# Designing a nanobody against a Xenorhabdus P22AR C-terminal domain protein

The nanobody covers a patch of helices and an adjoining loop near the C-terminus of its target, a P22AR C-terminal domain-containing protein from Xenorhabdus bovienii. This surface mixes aromatic rings and leucines with charged side chains. All structures and effects on binding described here are computed, not measured.

Target sequence: MLEGEYIAKEKYSVPKAQQQLSDDELITLCWSWKYLSFCCAYMSDVYPILKAAEHRLAGKFHSMTEDGFRSAREVQSILHRLSADLEPNTFDNSRILRNLRQEFLPLP

Starting nanobody: EVQLVESGGGLVQTGDSLRLSCAASGSPIRIFMGAWFRQAPGKQRELVARVNFDGSTDYADFAKVRFTISRDTAKQTVYLQMSSLRPEDTAVYYCAVDTEDDLYWGQGTQVTVSS

Computed backbone of the complex, before any changes:
């Protein structure tokens, strides 16, 4: 009775924090990381022009690119860990996983 | 169509320096990651250096002291500055860039270092 009651109680106590993302959800997040990264890169390209012109948005471009790049690095680290077992299985999926893992394909 | 063109290779002597360049012809591109690889006769292609998305760099052990990878964001060009060249650096050097659109490879440039 006690051991059976304990086992049944343990089965019903599933931690809510253990819900998993689907493979498609992980890939969507990886693409979001890539787009965040490019947005920051393009803003970084424009910042020197804004600064030279003393444009009112120069300070925002500077701070947002610094914060954005830092966020992108943190997200990359998280997604790298979460997707470690995810296998490339499509052209779209394989490229984003290589980007995340900083890998290049060999020449064909 | 985008093509990557490597330049700056050639025949040099031990101790010389070379600067390799990798630039796109055709449509403009925005480089996400850039890299240089090399392949010596009879050996497998190996990474020399990589410049990552955030500007950070990674180097093979043989390159850490003598080589510097960089990029020019205005020209979207990747460079490899090679110093103190040795005969064992003789290889075909290949540029690779990943962009928002696709991954591109160059056709290679020969570097030959004589004693």
């Amino acid at each position: 009775m006690l051991e059976g009651e304990y086992i049944a109680k343990e089965k019903y106590s599933v931690p809510k924090a253990q819900q998993q993302l689907s493979d498609d959800e992980l890939i969507t997040l990886c693409w979001s990381w890539k787009y965040l990264s490019f947005c920051c890169a393009y803003m970084s390209d424009v910042y020197p022009i804004l600064k030279a012109a003393e444009h009112r948005l120069a300070g925002k471009f500077h701070s947002m690119t610094e914060d954005g790049f830092r966020s992108a690095r943190e997200v990359q680290s998280i997604l790298h860990r979460l997707s470690a077992d995810l296998e490339p299985n499509t052209f779209d999926n394989s490229r984003i996983l290589r980007n995340l893992r900083q890998e290049f394909l060999p020449l064909p | 169509e985008v093509q990557l063109v490597e330049s700056g290779g050639g025949l040099v002597q031990t101790g010389d320096s070379l600067r390799l360049s990798c630039a796109a012809s055709g449509s403009p591109i925005r480089i996400f990651m850039g890299a240089w690889f090399r392949q010596a006769p009879g050996k497998q292609r190996e990474l020399v250096a990589r410049v990552n998305f955030d500007g950070s760099t990674d180097y093979a052990d043989f390159a850490k002291v003598r080589f510097t990878i960089s990029r020019d964001t205005a020209k979207q060009t990747v460079y490899l500055q090679m110093s103190s060249l040795r005969p064992e650096d003789t290889a075909v050097y290949y540029c690779a860039v990943d962009t928002e659109d696709d991954l591109y490879w160059g056709q290679g440039t020969q570097v030959t270092v004589s004693s």

Residues are numbered sequentially along each chain, not by an antibody scheme. Every replacement is in the binder, and each variant is compared with the parent sequence, the best design up to that point.

## 1. Position 52

What does Asn52→Thr do in CDR2? Predicted binding stays about the same, and the parent sequence is kept. Asparagine hydrogen-bonds to target Gln102, whereas the shorter threonine rests against it, so that bond appears dispensable.

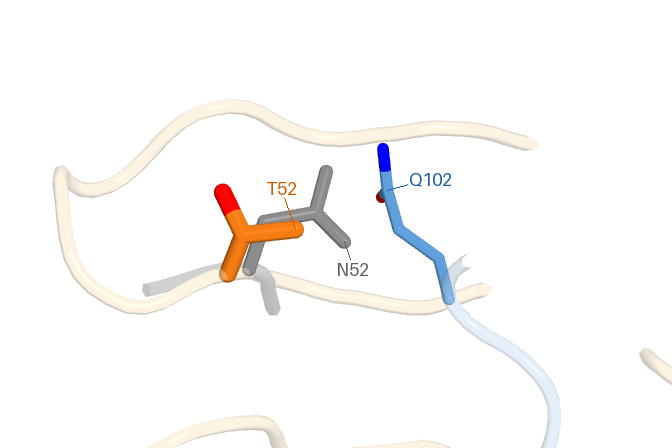
Asn52→Thr beside target Gln102, with the old side chain gray, the new one orange and target residues blue. In every panel, a dashed line is a polar contact in that particular model; the description keeps to bonds found in a majority of the models.

## 2. Positions 53, 97 and 98

How does Phe53→Gln + Val97→Leu + Asp98→Thr fare? The variant is predicted to bind more weakly and is dropped. In CDR2, Phe53 lies against target Ser37 and Phe69, which glutamine only grazes. In CDR3, threonine trades Asp98's salt bridge with target Arg95 and hydrogen bond to Asn99 for contact with Phe104, while Leu97 finds no lasting partner. The whole binder also shifts, so the cost cannot be assigned to one replacement.

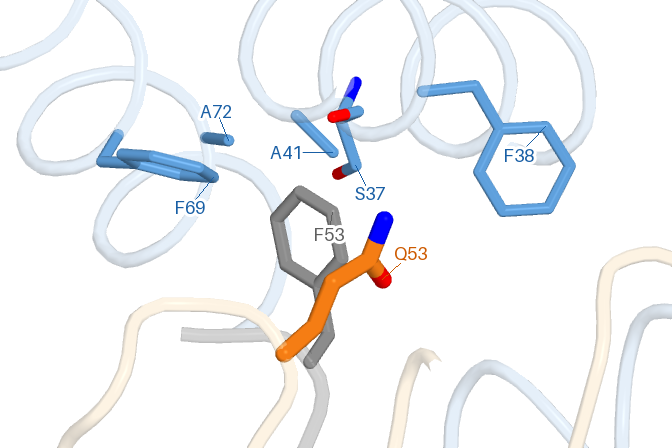
Phe53→Gln with target Ser37, Phe38, Ala41, Phe69 and Ala72.

## 3. Positions 58, 98 and 100

What follows from Asp58→Met + Asp98→Ser + Glu100→Leu? By the model, binding is about as likely as before, so the parent sequence stays. Serine gives up Asp98's polar bonds, and Met58 in CDR2 loses a faint contact with target Gln102. In CDR3, Leu100 lacks glutamate's hydrogen bond to target Tyr42 but nestles against Lys34, Tyr35 and Phe38. Gains and losses may cancel.

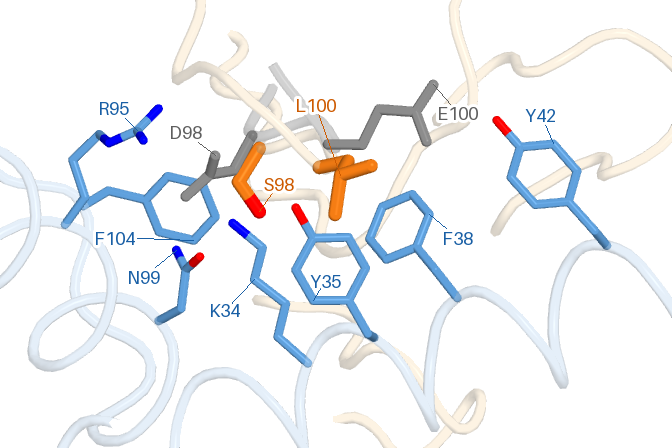
Glu100→Leu and Asp98→Ser with target Lys34, Tyr35, Phe38, Tyr42, Arg95 and Asn99.

## 4. Positions 58, 100 and 103

Does Asp58→Ser + Glu100→Tyr + Leu103→Trp change anything? Predicted binding holds level, and the variant is set aside. Tyr100 meets target Tyr35 and Phe38 in place of Phe38 and Tyr42. Tryptophan moves the contact at CDR3 position 103 from target Phe104 to Leu105, and Ser58 has no steady partner. The larger rings seem to exchange one contact for another.

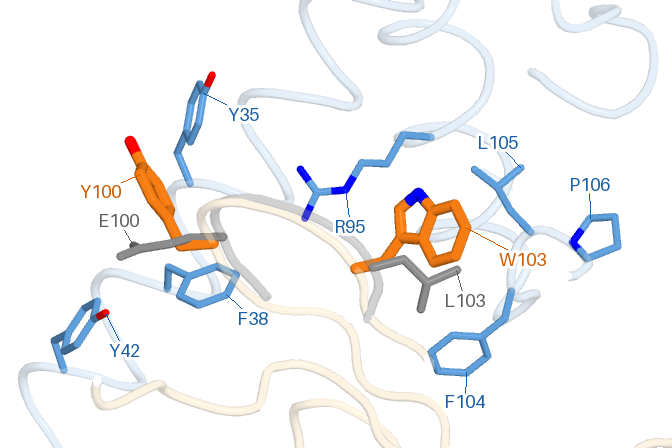
Glu100→Tyr and Leu103→Trp with target Tyr35, Phe38, Tyr42, Phe104 and Leu105.

## 5. Position 103

What about Leu103→Glu alone? This variant is predicted to bind more tightly and becomes the parent sequence. Leucine simply leans on target Phe104. Glutamate keeps that contact, touches Leu105, hydrogen-bonds to its backbone and forms a salt bridge with target Arg98. It probably suits this spot because its carbon stem can lie on nonpolar residues while its charged tip reaches polar partners.

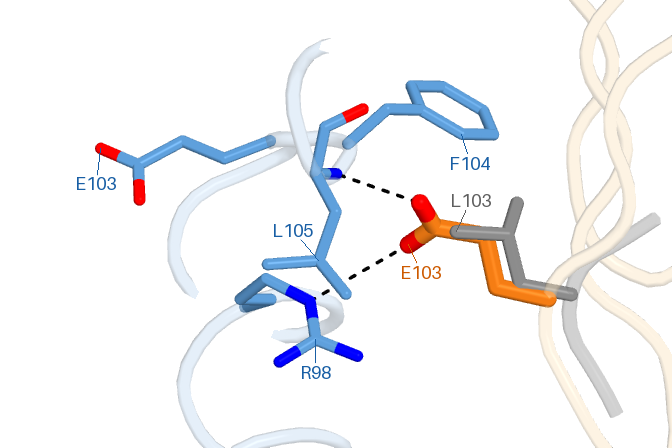
Leu103→Glu with target Arg98, Glu103, Phe104 and Leu105.

## 6. Position 101

Does Asp101→Trp matter in CDR3? The model finds no real difference, so aspartate stays. Both residues hydrogen-bond to target Arg95 through their own backbone, which may explain why such different side chains serve equally.

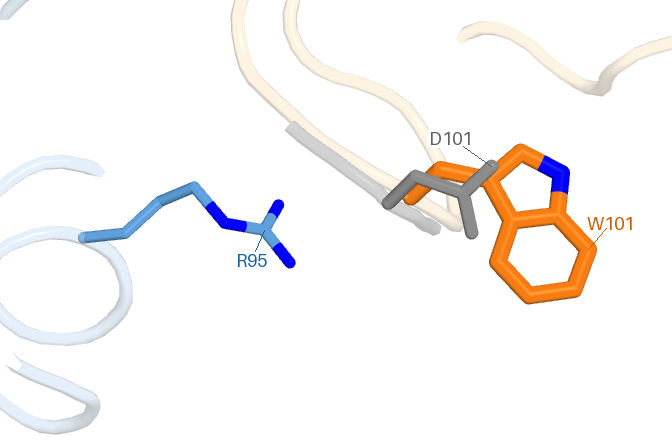
Asp101→Trp beside target Arg95.

## 7. Positions 30, 35 and 53

What comes of Arg30→Trp + Ala35→Arg + Phe53→Asn? The variant is far less likely to bind, by the model, and is discarded. It cannot be placed reliably on the target, so only the old contacts offer clues. In CDR1, Arg30 pairs with target Asp45 and little Ala35 sits against Phe104, while binder Phe53 covers target Trp33, Ser37, Phe69 and Ala72. Lost charge, crowding or lost nonpolar contact could each contribute.

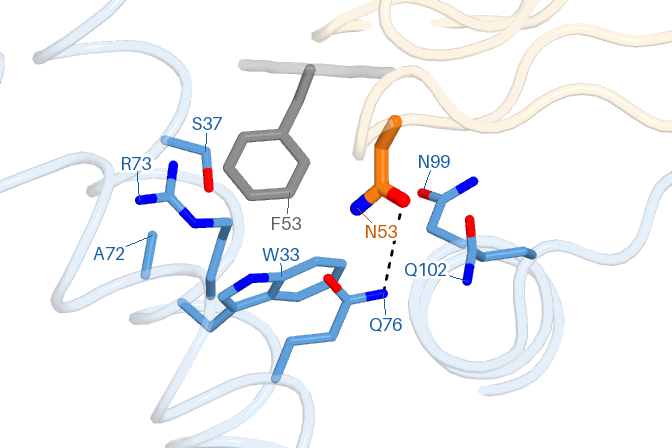
Phe53→Asn with target Trp33, Ser37, Ala72, Arg73 and Gln76.

## 8. Position 96

What is the effect of Ala96→Val in CDR3? Predicted binding is essentially unchanged, and the parent sequence stands. Either residue touches target Phe104, suggesting room for a little more bulk but no reward for it.

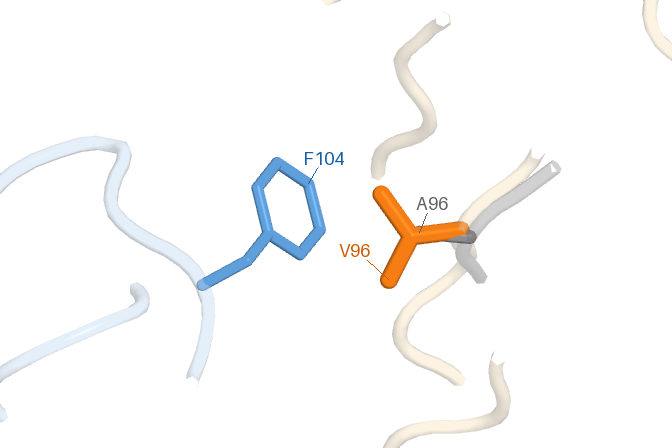
Ala96→Val beside target Phe104.

## 9. Positions 30, 101 and 102

Where does Arg30→Tyr + Asp101→Leu + Asp102→Gly lead? Weaker binding is predicted, and none of these is kept. Tyrosine still touches target Phe38 and Tyr42 but cannot make arginine's salt bridge with Asp45. Leu101 loses the backbone bond to target Arg95, which position 102 only brushes before and after. Either lost bond could matter, as could removing acidic residues near that arginine.

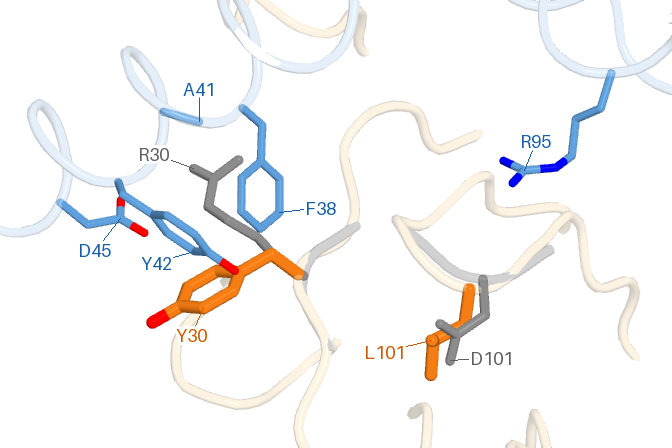
Arg30→Tyr and Asp101→Leu with target Phe38, Ala41, Tyr42, Asp45 and Arg95.

## 10. Position 53

What does Phe53→Lys do by itself? Binding becomes far less likely, by the model, and phenylalanine stays. No dependable bound arrangement emerges. The ring occupies a largely nonpolar patch around target Trp33, Phe69 and Ala72, where a positive charge is probably unwelcome, especially with target Arg73 nearby.

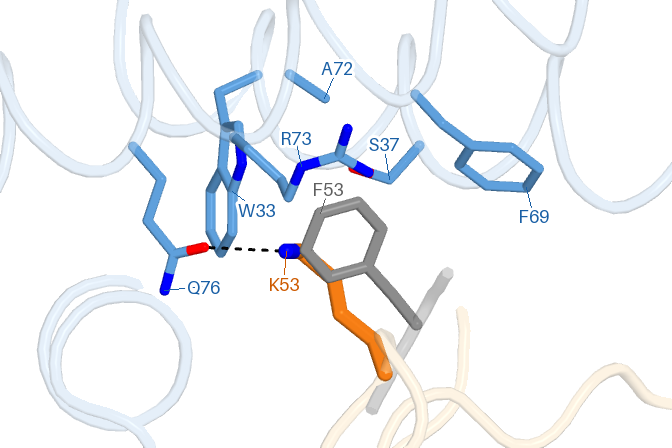
Phe53→Lys with target Trp33, Ser37, Phe69, Ala72 and Arg73.

## 11. Position 103

How does the binder respond to Glu103→Val? It is predicted to bind more weakly, so glutamate remains. Valine touches target Arg95 but gives up the salt bridge with Arg98 and the contacts with Phe104 and Leu105. Together with the leucine and tryptophan results, this suggests that nonpolar bulk cannot match glutamate's reach and charge.

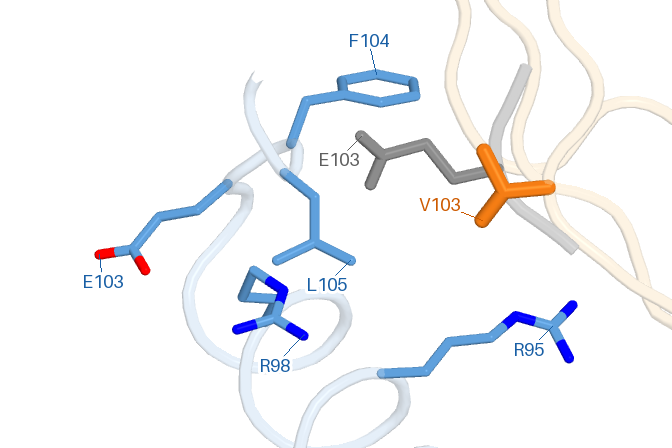
Binder Glu103→Val with target Arg95, Arg98, Phe104 and Leu105.

## 12. Position 32

What happens with Phe32→Glu in CDR1? The prediction is weaker binding, and the parent sequence is retained. Phenylalanine spans target Trp33, Lys34, Ser37, Phe38 and Asn99, of which glutamate keeps only Phe38. A broad nonpolar ring appears to fill this space better.

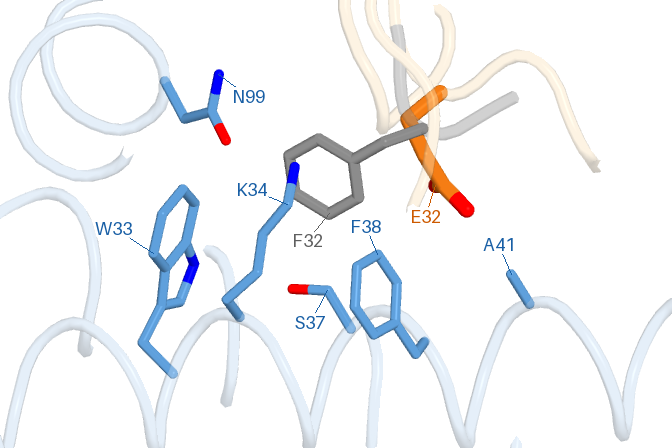
Phe32→Glu with target Trp33, Lys34, Ser37, Phe38 and Asn99.

## 13. Positions 32, 34 and 53

How does Phe32→Tyr + Gly34→Tyr + Phe53→Leu compare? This combination is predicted to bind more weakly and is left behind. Tyr32 hydrogen-bonds to target Tyr42 but keeps only Phe38 among the old ring's neighbors. Tyr34 in CDR1 makes no stable target contact, and Leu53 touches target Ser37 and Phe38 without reaching Phe69. The added bulk may disturb CDR1, though no replacement is isolated.

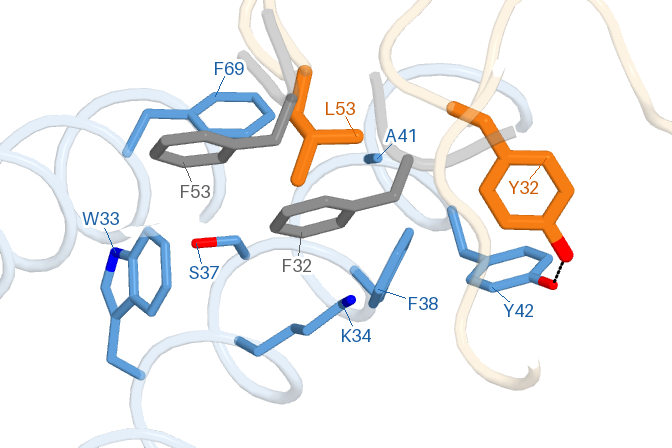
Phe53→Leu and Phe32→Tyr with target Trp33, Lys34, Ser37, Phe38, Tyr42 and Phe69.

## 14. Positions 28, 34 and 53

And Pro28→Ile + Gly34→Ala + Phe53→Leu? Tighter binding is predicted, making this the new parent sequence. Leu53 now fits against target Ser37, Phe38, Ala41 and Phe69, leaving phenylalanine's partners Trp33 and Ala72. Position 28 in CDR1 has no steady target contact either way, and Ala34, like glycine, only skims target Phe104. The credit cannot be divided, but leucine at 53 evidently can work, depending on the accompanying replacements.

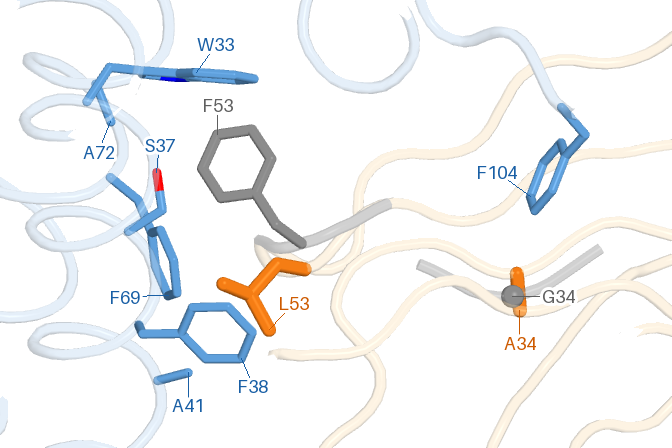
Phe53→Leu and Gly34→Ala with target Ser37, Phe38, Ala41, Phe69 and Phe104.

## 15. Position 58

What does Asp58→Ala bring? The variant is predicted to bind more tightly and takes over as the parent sequence. Aspartate only grazes target Gln102, and alanine has no steady contact. Meanwhile, binder Arg50 takes over from Asn52 in hydrogen-bonding to Gln102. These contacts do not clearly explain the gain, and methionine and serine here brought none in their combinations.

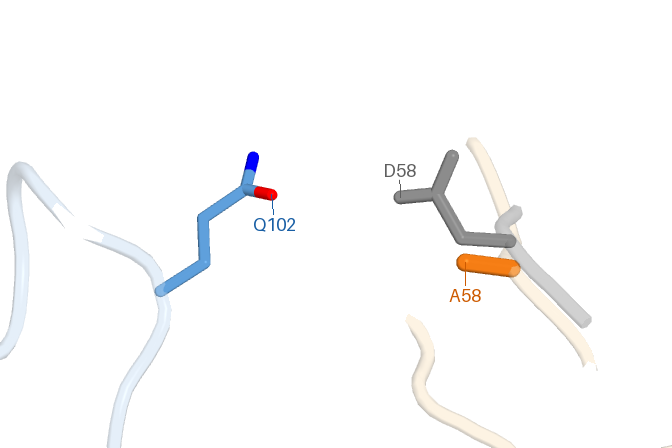
Asp58→Ala near target Gln102.

## 16. Position 98

What results from Asp98→Phe? Binding is predicted to weaken, so aspartate is kept. In the parent sequence it forms salt bridges with target Lys34 and Arg95 and a hydrogen bond to Asn99. Phenylalanine merely rests against target Asn99 and Phe104. An acid probably suits this basic site, although the level result with serine suggests that its loss can be offset.

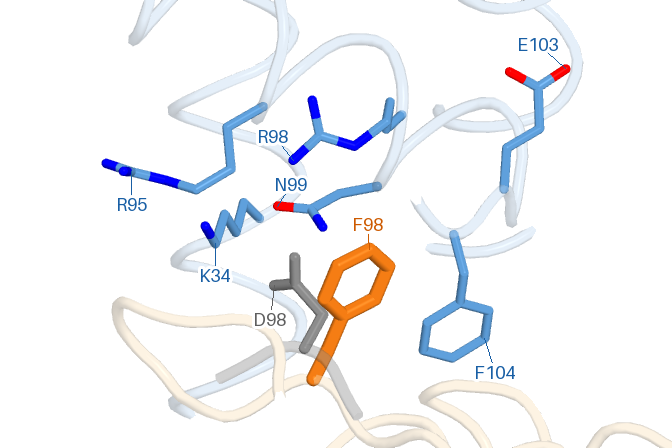
Asp98→Phe with target Lys34, Arg95, Arg98, Asn99 and Phe104.

## The resulting design

The best design is variant 15, which carries Pro28→Ile + Gly34→Ala + Phe53→Leu + Asp58→Ala + Leu103→Glu. It is predicted to bind far more tightly than the starting nanobody, with moderate confidence in the modelled interface.

Final nanobody: EVQLVESGGGLVQTGDSLRLSCAASGSIIRIFMAAWFRQAPGKQRELVARVNLDGSTAYADFAKVRFTISRDTAKQTVYLQMSSLRPEDTAVYYCAVDTEDDEYWGQGTQVTVSS

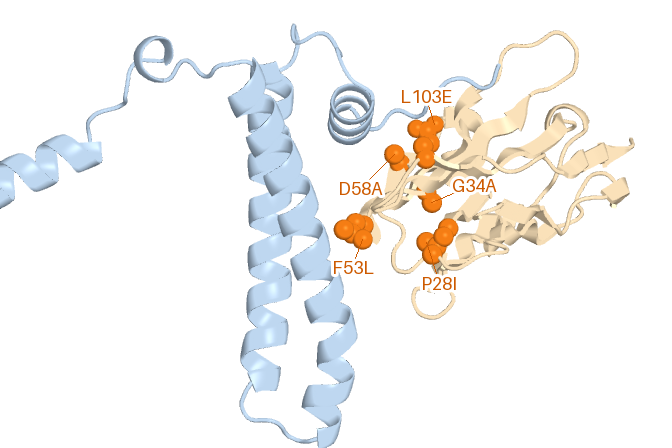
The final complex, with the target pale blue, the binder pale orange and side chains that differ from the start as orange spheres.

## What this target wants

The predictions favor nonpolar side chains against the target's helices: phenylalanine at binder position 32, and leucine or phenylalanine at 53. In the target's loop, Phe104 is surrounded by binder Met33, Ala35, Phe37, Ala96 and Trp105, while Leu107 meets the framework.

Around these patches, the predictions favor complementary charges. Binder Glu103 pairs with target Arg98, and Asp98 with target Lys34 and Arg95. Binder Arg30 meets target Asp45 and Asp54 meets target Arg73, though neither pair is tested alone. Alanine is favored at binder position 58 for unclear reasons, while positions 52, 96 and 101 tolerate some change.

By the model, the choices to avoid are lysine at 53 above all, glutamate at 32, phenylalanine at 98 and valine at 103. Polar amides at 53 and aromatic rings at 30 also fare poorly, but only appear alongside other replacements.